# Design review: a nanobody against a muconolactone isomerase domain

The binder covered a mixed surface on a muconolactone isomerase domain-containing protein from Sphingomonadales: a helical face, the glycine-rich loop before it, and neighboring strands where nonpolar side chains lay beside charged ones. Every structure and binding effect described here was predicted by computer, and none was measured.

Target sequence: MLYLVKLYADQQALGGGDKRIEIGAGDAAQARLWKAEGRLMGLWRRADCGGAVFVIDAESHEALASDLQALPLFPYLRNIKVTPLLAHPAFPECSKS

Starting nanobody: QVQLVESGGSLVQPGGSLRLSCAASGRTFDIDGIGWFRQAPGKEREFVAAIYLGDGSTNYADSAKGRFTLSRDNTKNTVYLQMNSLKPDDTAVYYCAAKFGFFTDVRSPDSGYWGQGTQVTVSS

Here is the predicted structure of the unmutated complex.
Amino acid sequence: MLYLVKLYADQQALGGGDKRIEIGAGDAAQARLWKAEGRLMGLWRRADCGGAVFVIDAESHEALASDLQALPLFPYLRNIKVTPLLAHPAFPECSKS
Amino acid sequence: QVQLVESGGSLVQPGGSLRLSCAASGRTFDIDGIGWFRQAPGKEREFVAAIYLGDGSTNYADSAKGRFTLSRDNTKNTVYLQMNSLKPDDTAVYYCAAKFGFFTDVRSPDSGYWGQGTQVTVSS
């Protein structure tokens, strides 16, 4: 199933230094893994604010929750919005992975 | 998009000092950090130092620790790399890169928006 995920992080709580470097490296590695598995359909920066949007294929709501919790950034995420997606019957080719 | 311009590269003697500047313009409000990288002839581009613009936190490659210092002008979109105790091995083109938050390794040469580079030459 495809999910649209919108993320924003608490920049103050996230801080900086070596911890911030390791979080960024870990998040990047996880996204590369999702891409290699064919599960990451797209990843964008938000144009309206600081944040990210991606479309991911997950087997269930529980599987998606586990995917998000695997991100080193997860404890600092705020306003996580998840929208389950269905193919549009008139444009099924636009919704395929 | 963001544009980055490096400046301050020159010829210096071993043991000398140099300050590089990275000026950002265009769409800058979501830049999370600025990374400095360098590329010597015949070598791959390598990480030198990075600064997070939110809190000013810094990270340095082992080759830069104790000799190079990052700073930022809080009133400008400009980051400075102060390079002291320069060695011939520091000879390279120095690049700055804008790094955007989420899913970004600021030390990786594989992502970011790059400037054109500035030449640093350390020679007797």

Numbering runs sequentially along each chain and follows no antibody scheme. At the start, the binder's CDR1 lay near target Arg45 and Cys49, CDR2 ran along the target from Gly16 to Ile21, and CDR3 reached between helix and strands. Each candidate was made from the baseline, the best design up to that point, and compared with it. All mutations were in the binder.

## D55Q and N59F

In CDR2, Asp55 hydrogen-bonded to the backbone of target Gly16, and Asn59 rested against target Ile21. With D55Q and N59F, the candidate was predicted to bind far more weakly than the baseline. It had no reliable pose, so the loss could not be traced to either mutation.

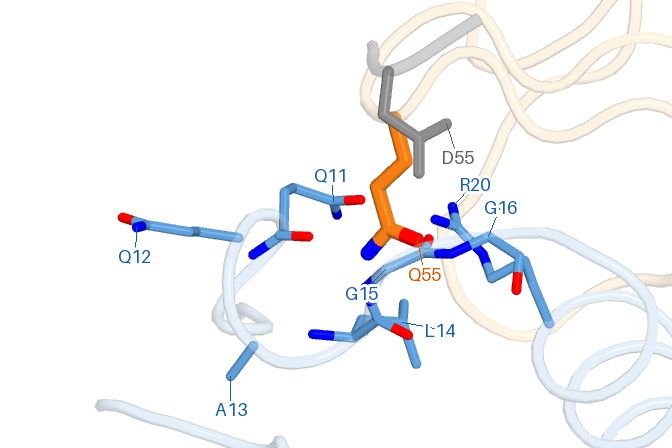
D55Q laid onto the earlier design's pose near target Gly15, Gly16 and Arg20, with the old side chain gray, the new one orange and target residues blue. The close-ups each come from a single predicted structure, whose polar contacts are dashed; the text goes by what most predictions agree on, which may be fewer bonds.

## D30S and S57Y

D30S replaced a CDR1 aspartate salt-bridged to target Arg45, and S57Y replaced a CDR2 serine hydrogen-bonded to the target's Gly17 backbone. The pair brought a predicted gain in affinity and became the baseline.

Ser30 only grazed target Arg45 and Cys49, while Tyr57 lay against Gly17, Asp18 and Ile21 and hydrogen-bonded to Asp18. Elsewhere, binder Phe102 traded target Ala52 for Gln11 and Gly50, and binder Asp32 and Asp55 lost their links to Arg20 and Gly16. The tyrosine's broader footprint may have outweighed these losses, though this candidate could not separate the two mutations.

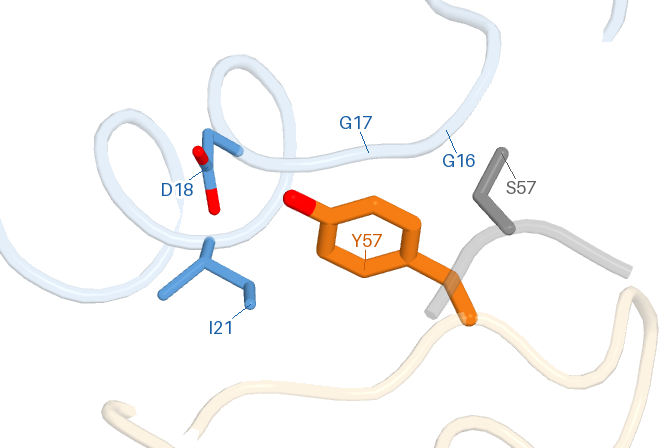
S57Y beside target Gly16, Gly17, Asp18 and Ile21.

## S30T

S30T added a methyl group to the serine that skimmed target Arg45 and Cys49. Predicted recognition of the target was essentially unchanged, and the baseline kept Ser30. Thr30 settled against Cys49, a contact apparently too minor to matter.

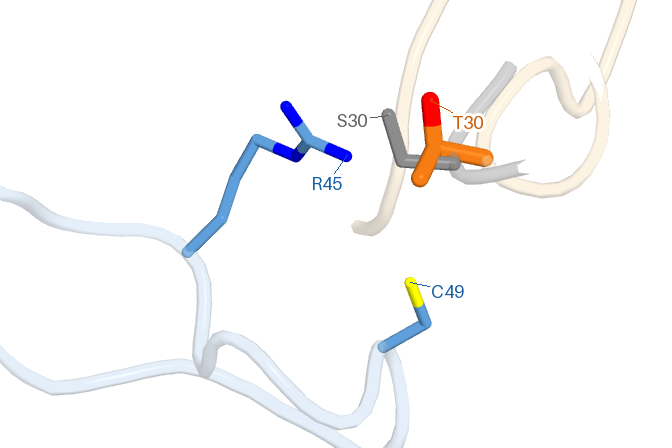
S30T near target Arg45 and Cys49.

## F103L

Phe103 in CDR3 occupied a largely nonpolar pocket formed by target Leu7, Asp27, Ala31, Leu43, Ala52 and Leu71. Relative to the baseline, F103L seemed in the model to disfavor complex formation. Leu103 retained only Asp27, and binder Arg107 lost its salt bridge to target Glu22. Leucine was hydrophobic but probably too small to span the pocket.

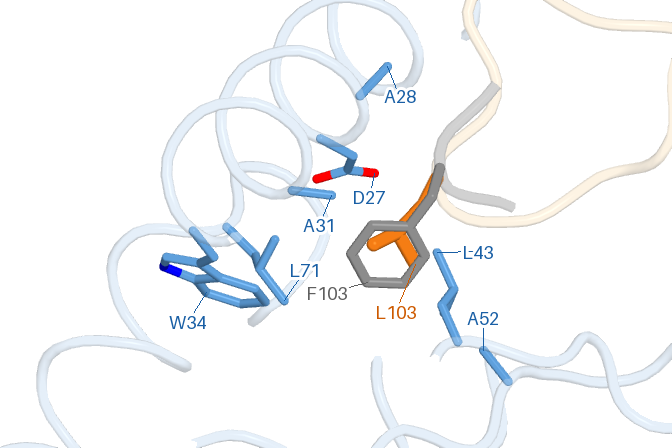
F103L among target Asp27, Ala31, Leu43, Ala52 and Leu71.

## F103M

F103M put a flexible chain in place of the same pocket-filling ring. The candidate was predicted to bind more weakly. Met103 touched target Asp27 and Phe54, and binder Phe102 picked up Leu14, but the other pocket contacts disappeared. Length was apparently no substitute for a broad, flat ring.

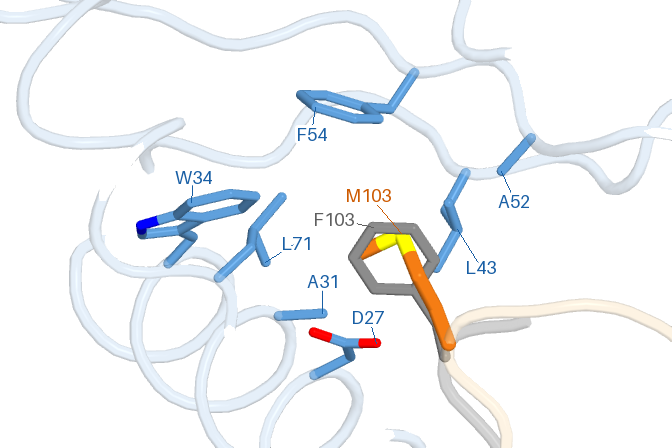
F103M with target Asp27, Leu43, Phe54 and Leu71.

## D105W

Asp105 in CDR3 sat against Ala25 on the target's helix. For D105W, the prediction was a large loss in affinity. No dependable pose emerged, so any explanation is tentative, but an indole may have been too bulky where the loop passed close to the helix.

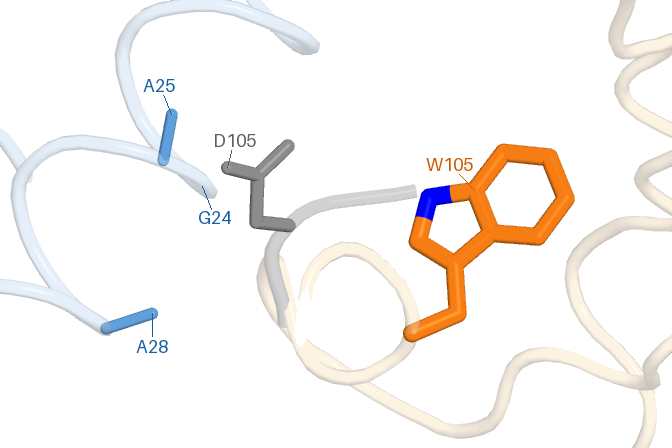
D105W laid onto the earlier design's pose beside target Gly24, Ala25 and Ala28.

## F100Y and R107W

In CDR3, Phe100 leaned on target Arg45, while Arg107 contacted Ile21 and formed a salt bridge with Glu22. With F100Y and R107W, predicted recognition was much poorer. The model gave no trustworthy pose. Exchanging a positive charge for a bulky ring was the more drastic change, but neither mutation was tested alone.

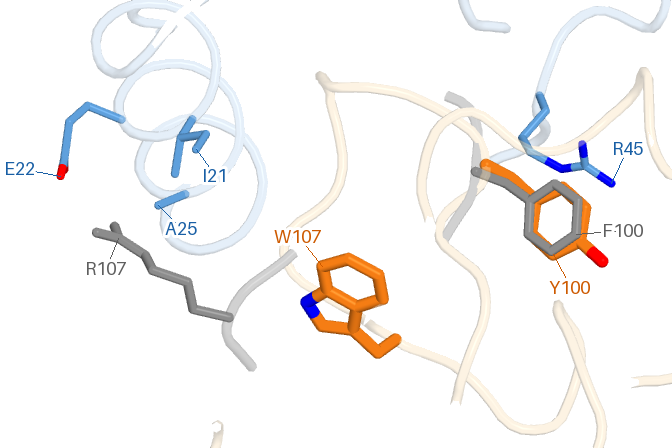
R107W and F100Y laid onto the earlier design's pose near target Ile21, Glu22, Ala25 and Arg45.

## Y52F

Y52F removed the hydroxyl from a CDR2 tyrosine lying against target Ile21. The mutation was predicted to favor complex formation and was carried into the baseline. Phe52 kept the Ile21 contact, so the contacts did not explain the gain. Possibly a hydroxyl with no target partner had been costly to shield from water.

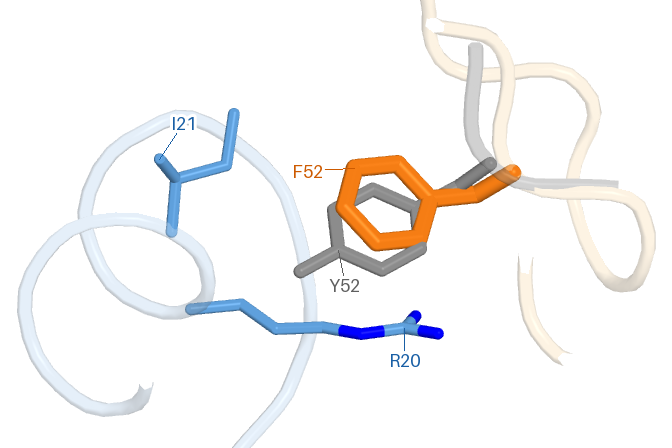
Y52F beside target Arg20 and Ile21.

## N59F and F103L

Asn59 now hydrogen-bonded to target Asp18 as well as touching Ile21, and Phe103 still filled its pocket. Combining N59F and F103L gave weaker predicted binding than the baseline.

Phe59 kept Ile21 but could not make the hydrogen bond, and Leu103 reached only Asp27 and Leu43. Binder Phe102 and Val106 also lost target Gln11 and Ile21, respectively. F103L had already been unfavorable alone, which left the effect of N59F uncertain.

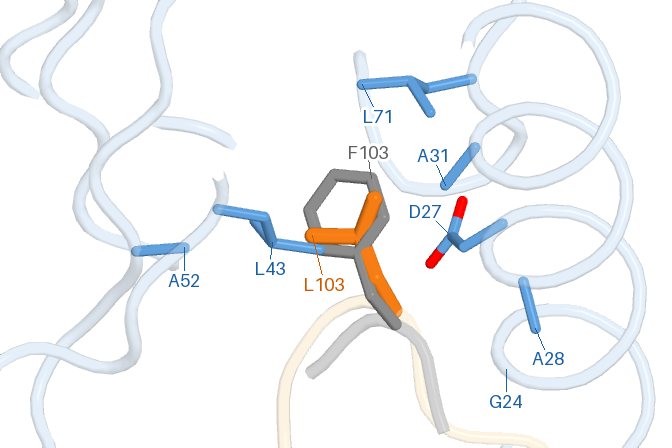
F103L with target Asp27, Ala31, Leu43 and Leu71.

## Y57K

Tyr57 covered target Gly17 and Asp18 and hydrogen-bonded to the latter. Y57K brought a predicted loss in affinity. Lys57 lay along Gly16 and Gly17 without pairing with Asp18, despite their opposite charges. Binder Asp55 regained its bond to Gly16 and Phe102 reached Leu14, but these apparently did not make up for the ring and its hydrogen bond.

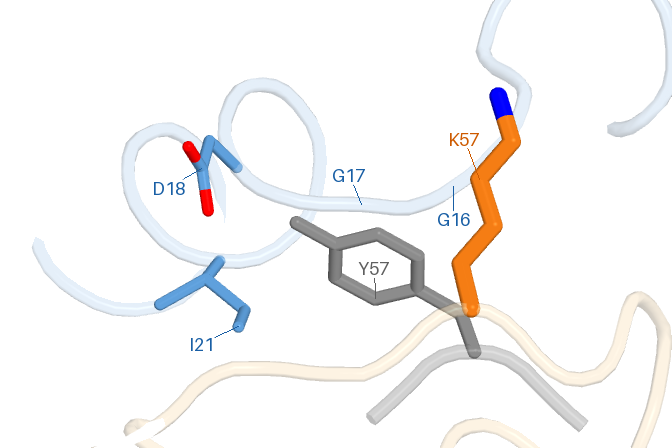
Y57K near target Gly16, Gly17 and Asp18.

## F29V

F29V shrank a CDR1 phenylalanine that by then only brushed target Ala47. Predicted recognition was better, and this candidate became the baseline. Val29 made no persistent contact with the target, leaving the gain unexplained by the interface. An effect on the shape of CDR1 was one possibility.

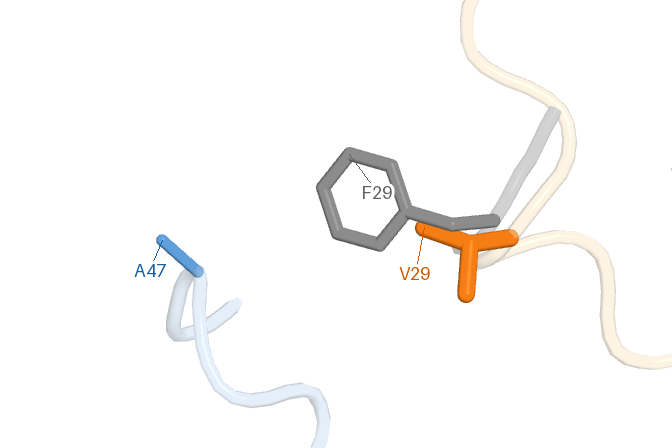
F29V near target Ala47.

## F103M with Val29 and Phe52 in place

F103M was applied to the updated baseline, where Phe103 still spanned the pocket from target Leu7 to Leu71. It again appeared to disfavor the modelled complex. Met103 held only Asp27, and binder Phe102 lost Gln11, suggesting that the pocket's preference for a ring had survived the changes in the other loops.

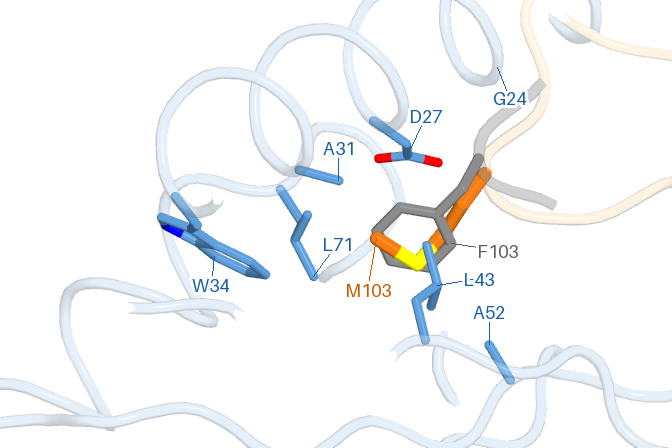
F103M among target Asp27, Ala31, Leu43 and Leu71.

## D105L

D105L made the residue beside target Ala25 nonpolar with little change in size. The candidate was expected to bind far more weakly, and it could not be placed reliably on the target. Since leucine and tryptophan fared alike, bulk alone seemed an insufficient explanation. Aspartate's charge or its influence on loop shape may have mattered.

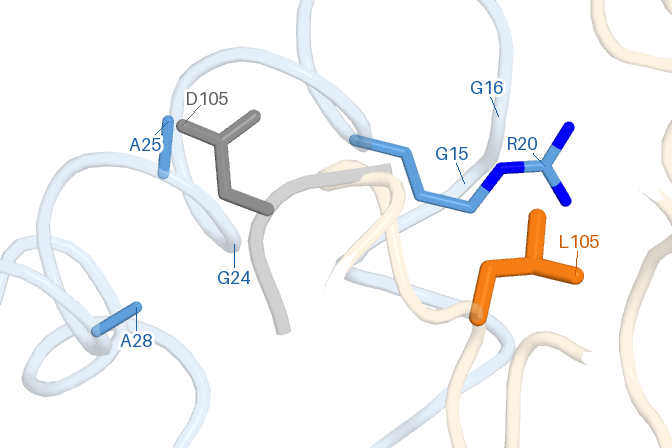
D105L laid onto the earlier design's pose near target Gly24, Ala25 and Ala28.

## F103V

F103V replaced the ring that reached target Leu7, Ala31 and Leu71 with a short, branched side chain. The result was a large predicted drop in affinity. Val103 touched only Asp27 and Leu43, while binder Phe102 gained Ala52 and lost Gln11. Valine probably left even more of the pocket empty than leucine or methionine had.

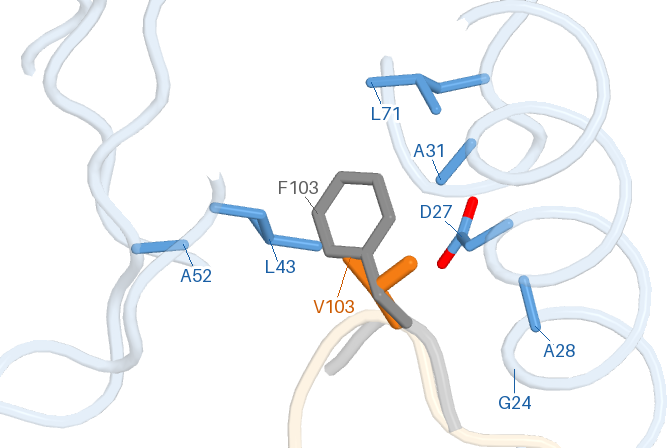
F103V with target Asp27, Leu43, Ala52 and Leu71.

## V106N

Val106 in CDR3 made a hydrophobic contact with target Ile21. In the V106N candidate, predicted recognition was far poorer. Asn106 found no stable partner and the pose shifted, costing binder Tyr57 its packing against Asp18, Asn59 its hydrogen bond to Asp18, and Phe102 its contact with Gln11. The small nonpolar contact may therefore have helped position both loops.

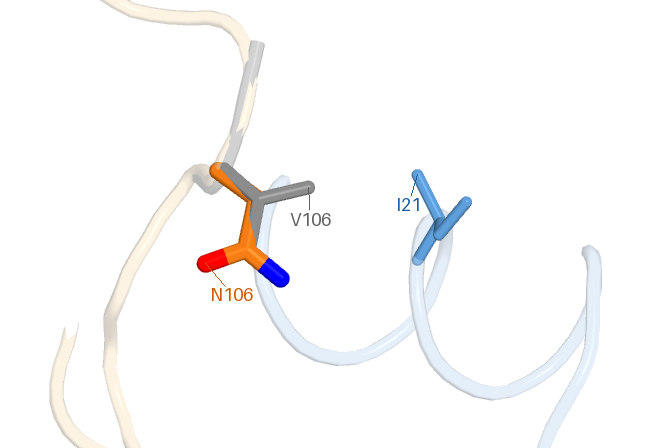
V106N beside target Ile21.

## Y57G and T104L

Y57G removed the side chain that engaged target Gly17 and Asp18, while T104L changed a CDR3 threonine in glancing contact with Gly24, Ala25 and Ala28. Together they were predicted to disfavor the complex strongly. Gly57 scarcely met Gly16 and Gly17, and Leu104 remained as peripheral as threonine. The missing tyrosine was the likelier cause, although a contribution from T104L could not be excluded.

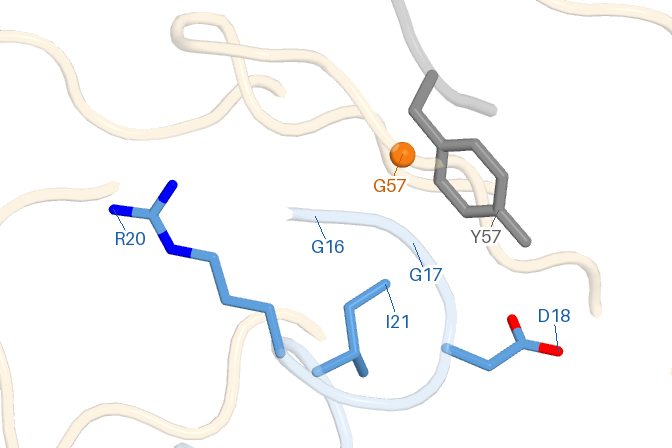
Y57G near target Gly16, Gly17 and Asp18.

## F103P

F103P exchanged the aromatic ring in the target's Leu7, Leu43 and Leu71 pocket for proline. Predicted binding was much weaker. Pro103 met only the helix, at Asp27 and Ala28. Binder Phe102 gained Leu7 and Ala52 but lost Gln11, and Asp105 gained Ala28. Proline probably left the pocket vacant and may also have constrained the loop.

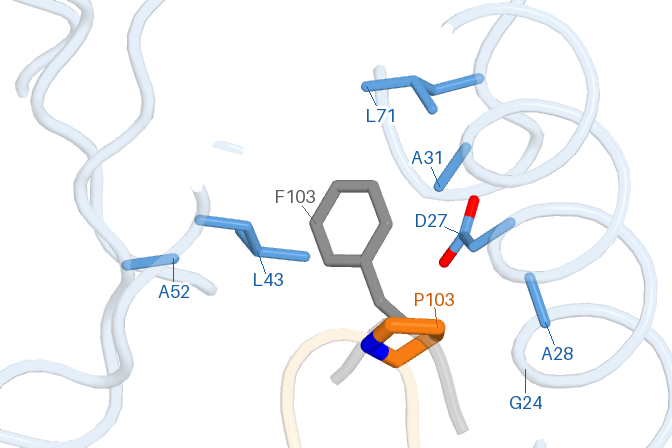
F103P with target Asp27, Ala28, Leu43 and Leu71.

## Y57S

Y57S restored the starting serine in place of the tyrosine bound to target Gly17 and Asp18. The computed loss in affinity was large. Ser57 recovered its hydrogen bond to the Gly17 backbone but did not engage Asp18. This reversion isolated position 57 and supported Tyr57 as a major contributor to the earlier gain from D30S and S57Y.

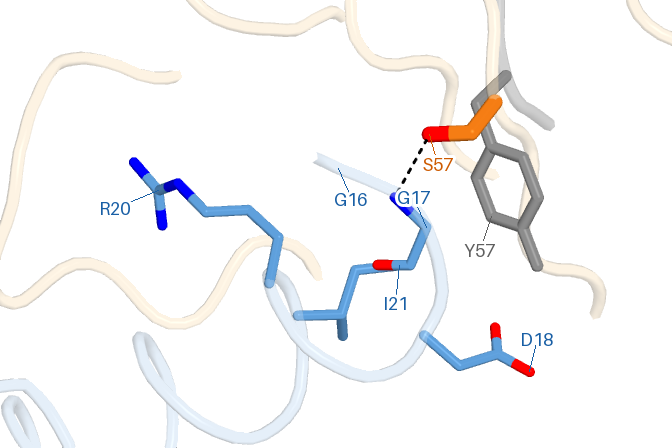
Y57S beside target Gly17 and Asp18.

## Y57H

Y57H offered a smaller polar ring in place of the tyrosine covering target Gly17 and Asp18. Modelled recognition was poorer, though less severely than with serine. His57 kept the Gly17 contact and the hydrogen bond to Asp18, but no longer lay against that aspartate. The site seemed to reward ring coverage as well as hydrogen bonding.

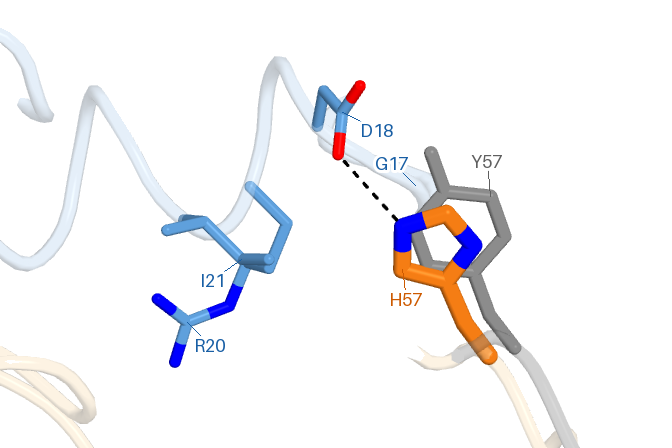
Y57H beside target Gly17 and Asp18.

## The resulting design

The best design carried F29V, D30S, Y52F and S57Y. It had a confidently modelled interface and was predicted to bind far better than the starting nanobody.

Final sequence: QVQLVESGGSLVQPGGSLRLSCAASGRTVSIDGIGWFRQAPGKEREFVAAIFLGDGYTNYADSAKGRFTLSRDNTKNTVYLQMNSLKPDDTAVYYCAAKFGFFTDVRSPDSGYWGQGTQVTVSS

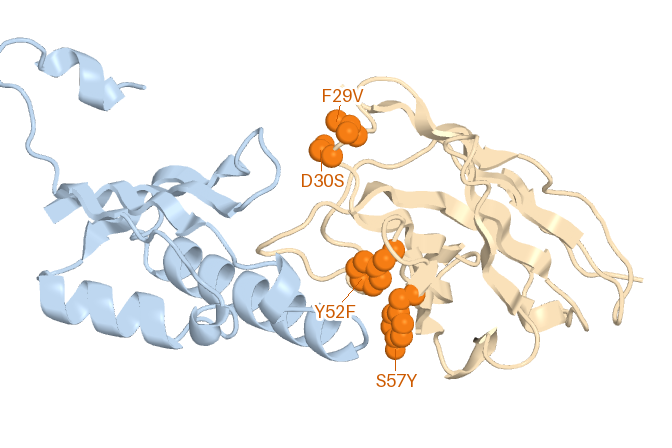
The whole final complex, with the target pale blue, the binder pale orange and side chains that differ from the start as orange spheres.

## What the target wants from a binder

The predictions favored a large aromatic ring at binder position 103, filling the pocket bounded by target Leu7, Ala31, Leu43 and Leu71. At position 57 they favored tyrosine, which both covered the Gly17 and Asp18 surface and donated a hydrogen bond. Target Ile21 suited nonpolar neighbors, namely binder Phe52 and Val106, and position 105 did best as aspartate.

Binder Phe102 also made broad contact, with target Ala9, Gln11, Gly50, Gly51 and Leu73, but was never varied. Asp55, Asn59, Phe100 and Arg107 were changed only in pairs, so their individual requirements remained open. CDR1 was more forgiving, accepting serine or threonine at 30 and preferring valine to phenylalanine at 29.

The predictions argued against nonaromatic residues at 103, smaller or flexible replacements for Tyr57, hydrophobic residues at 105 and a polar amide at 106.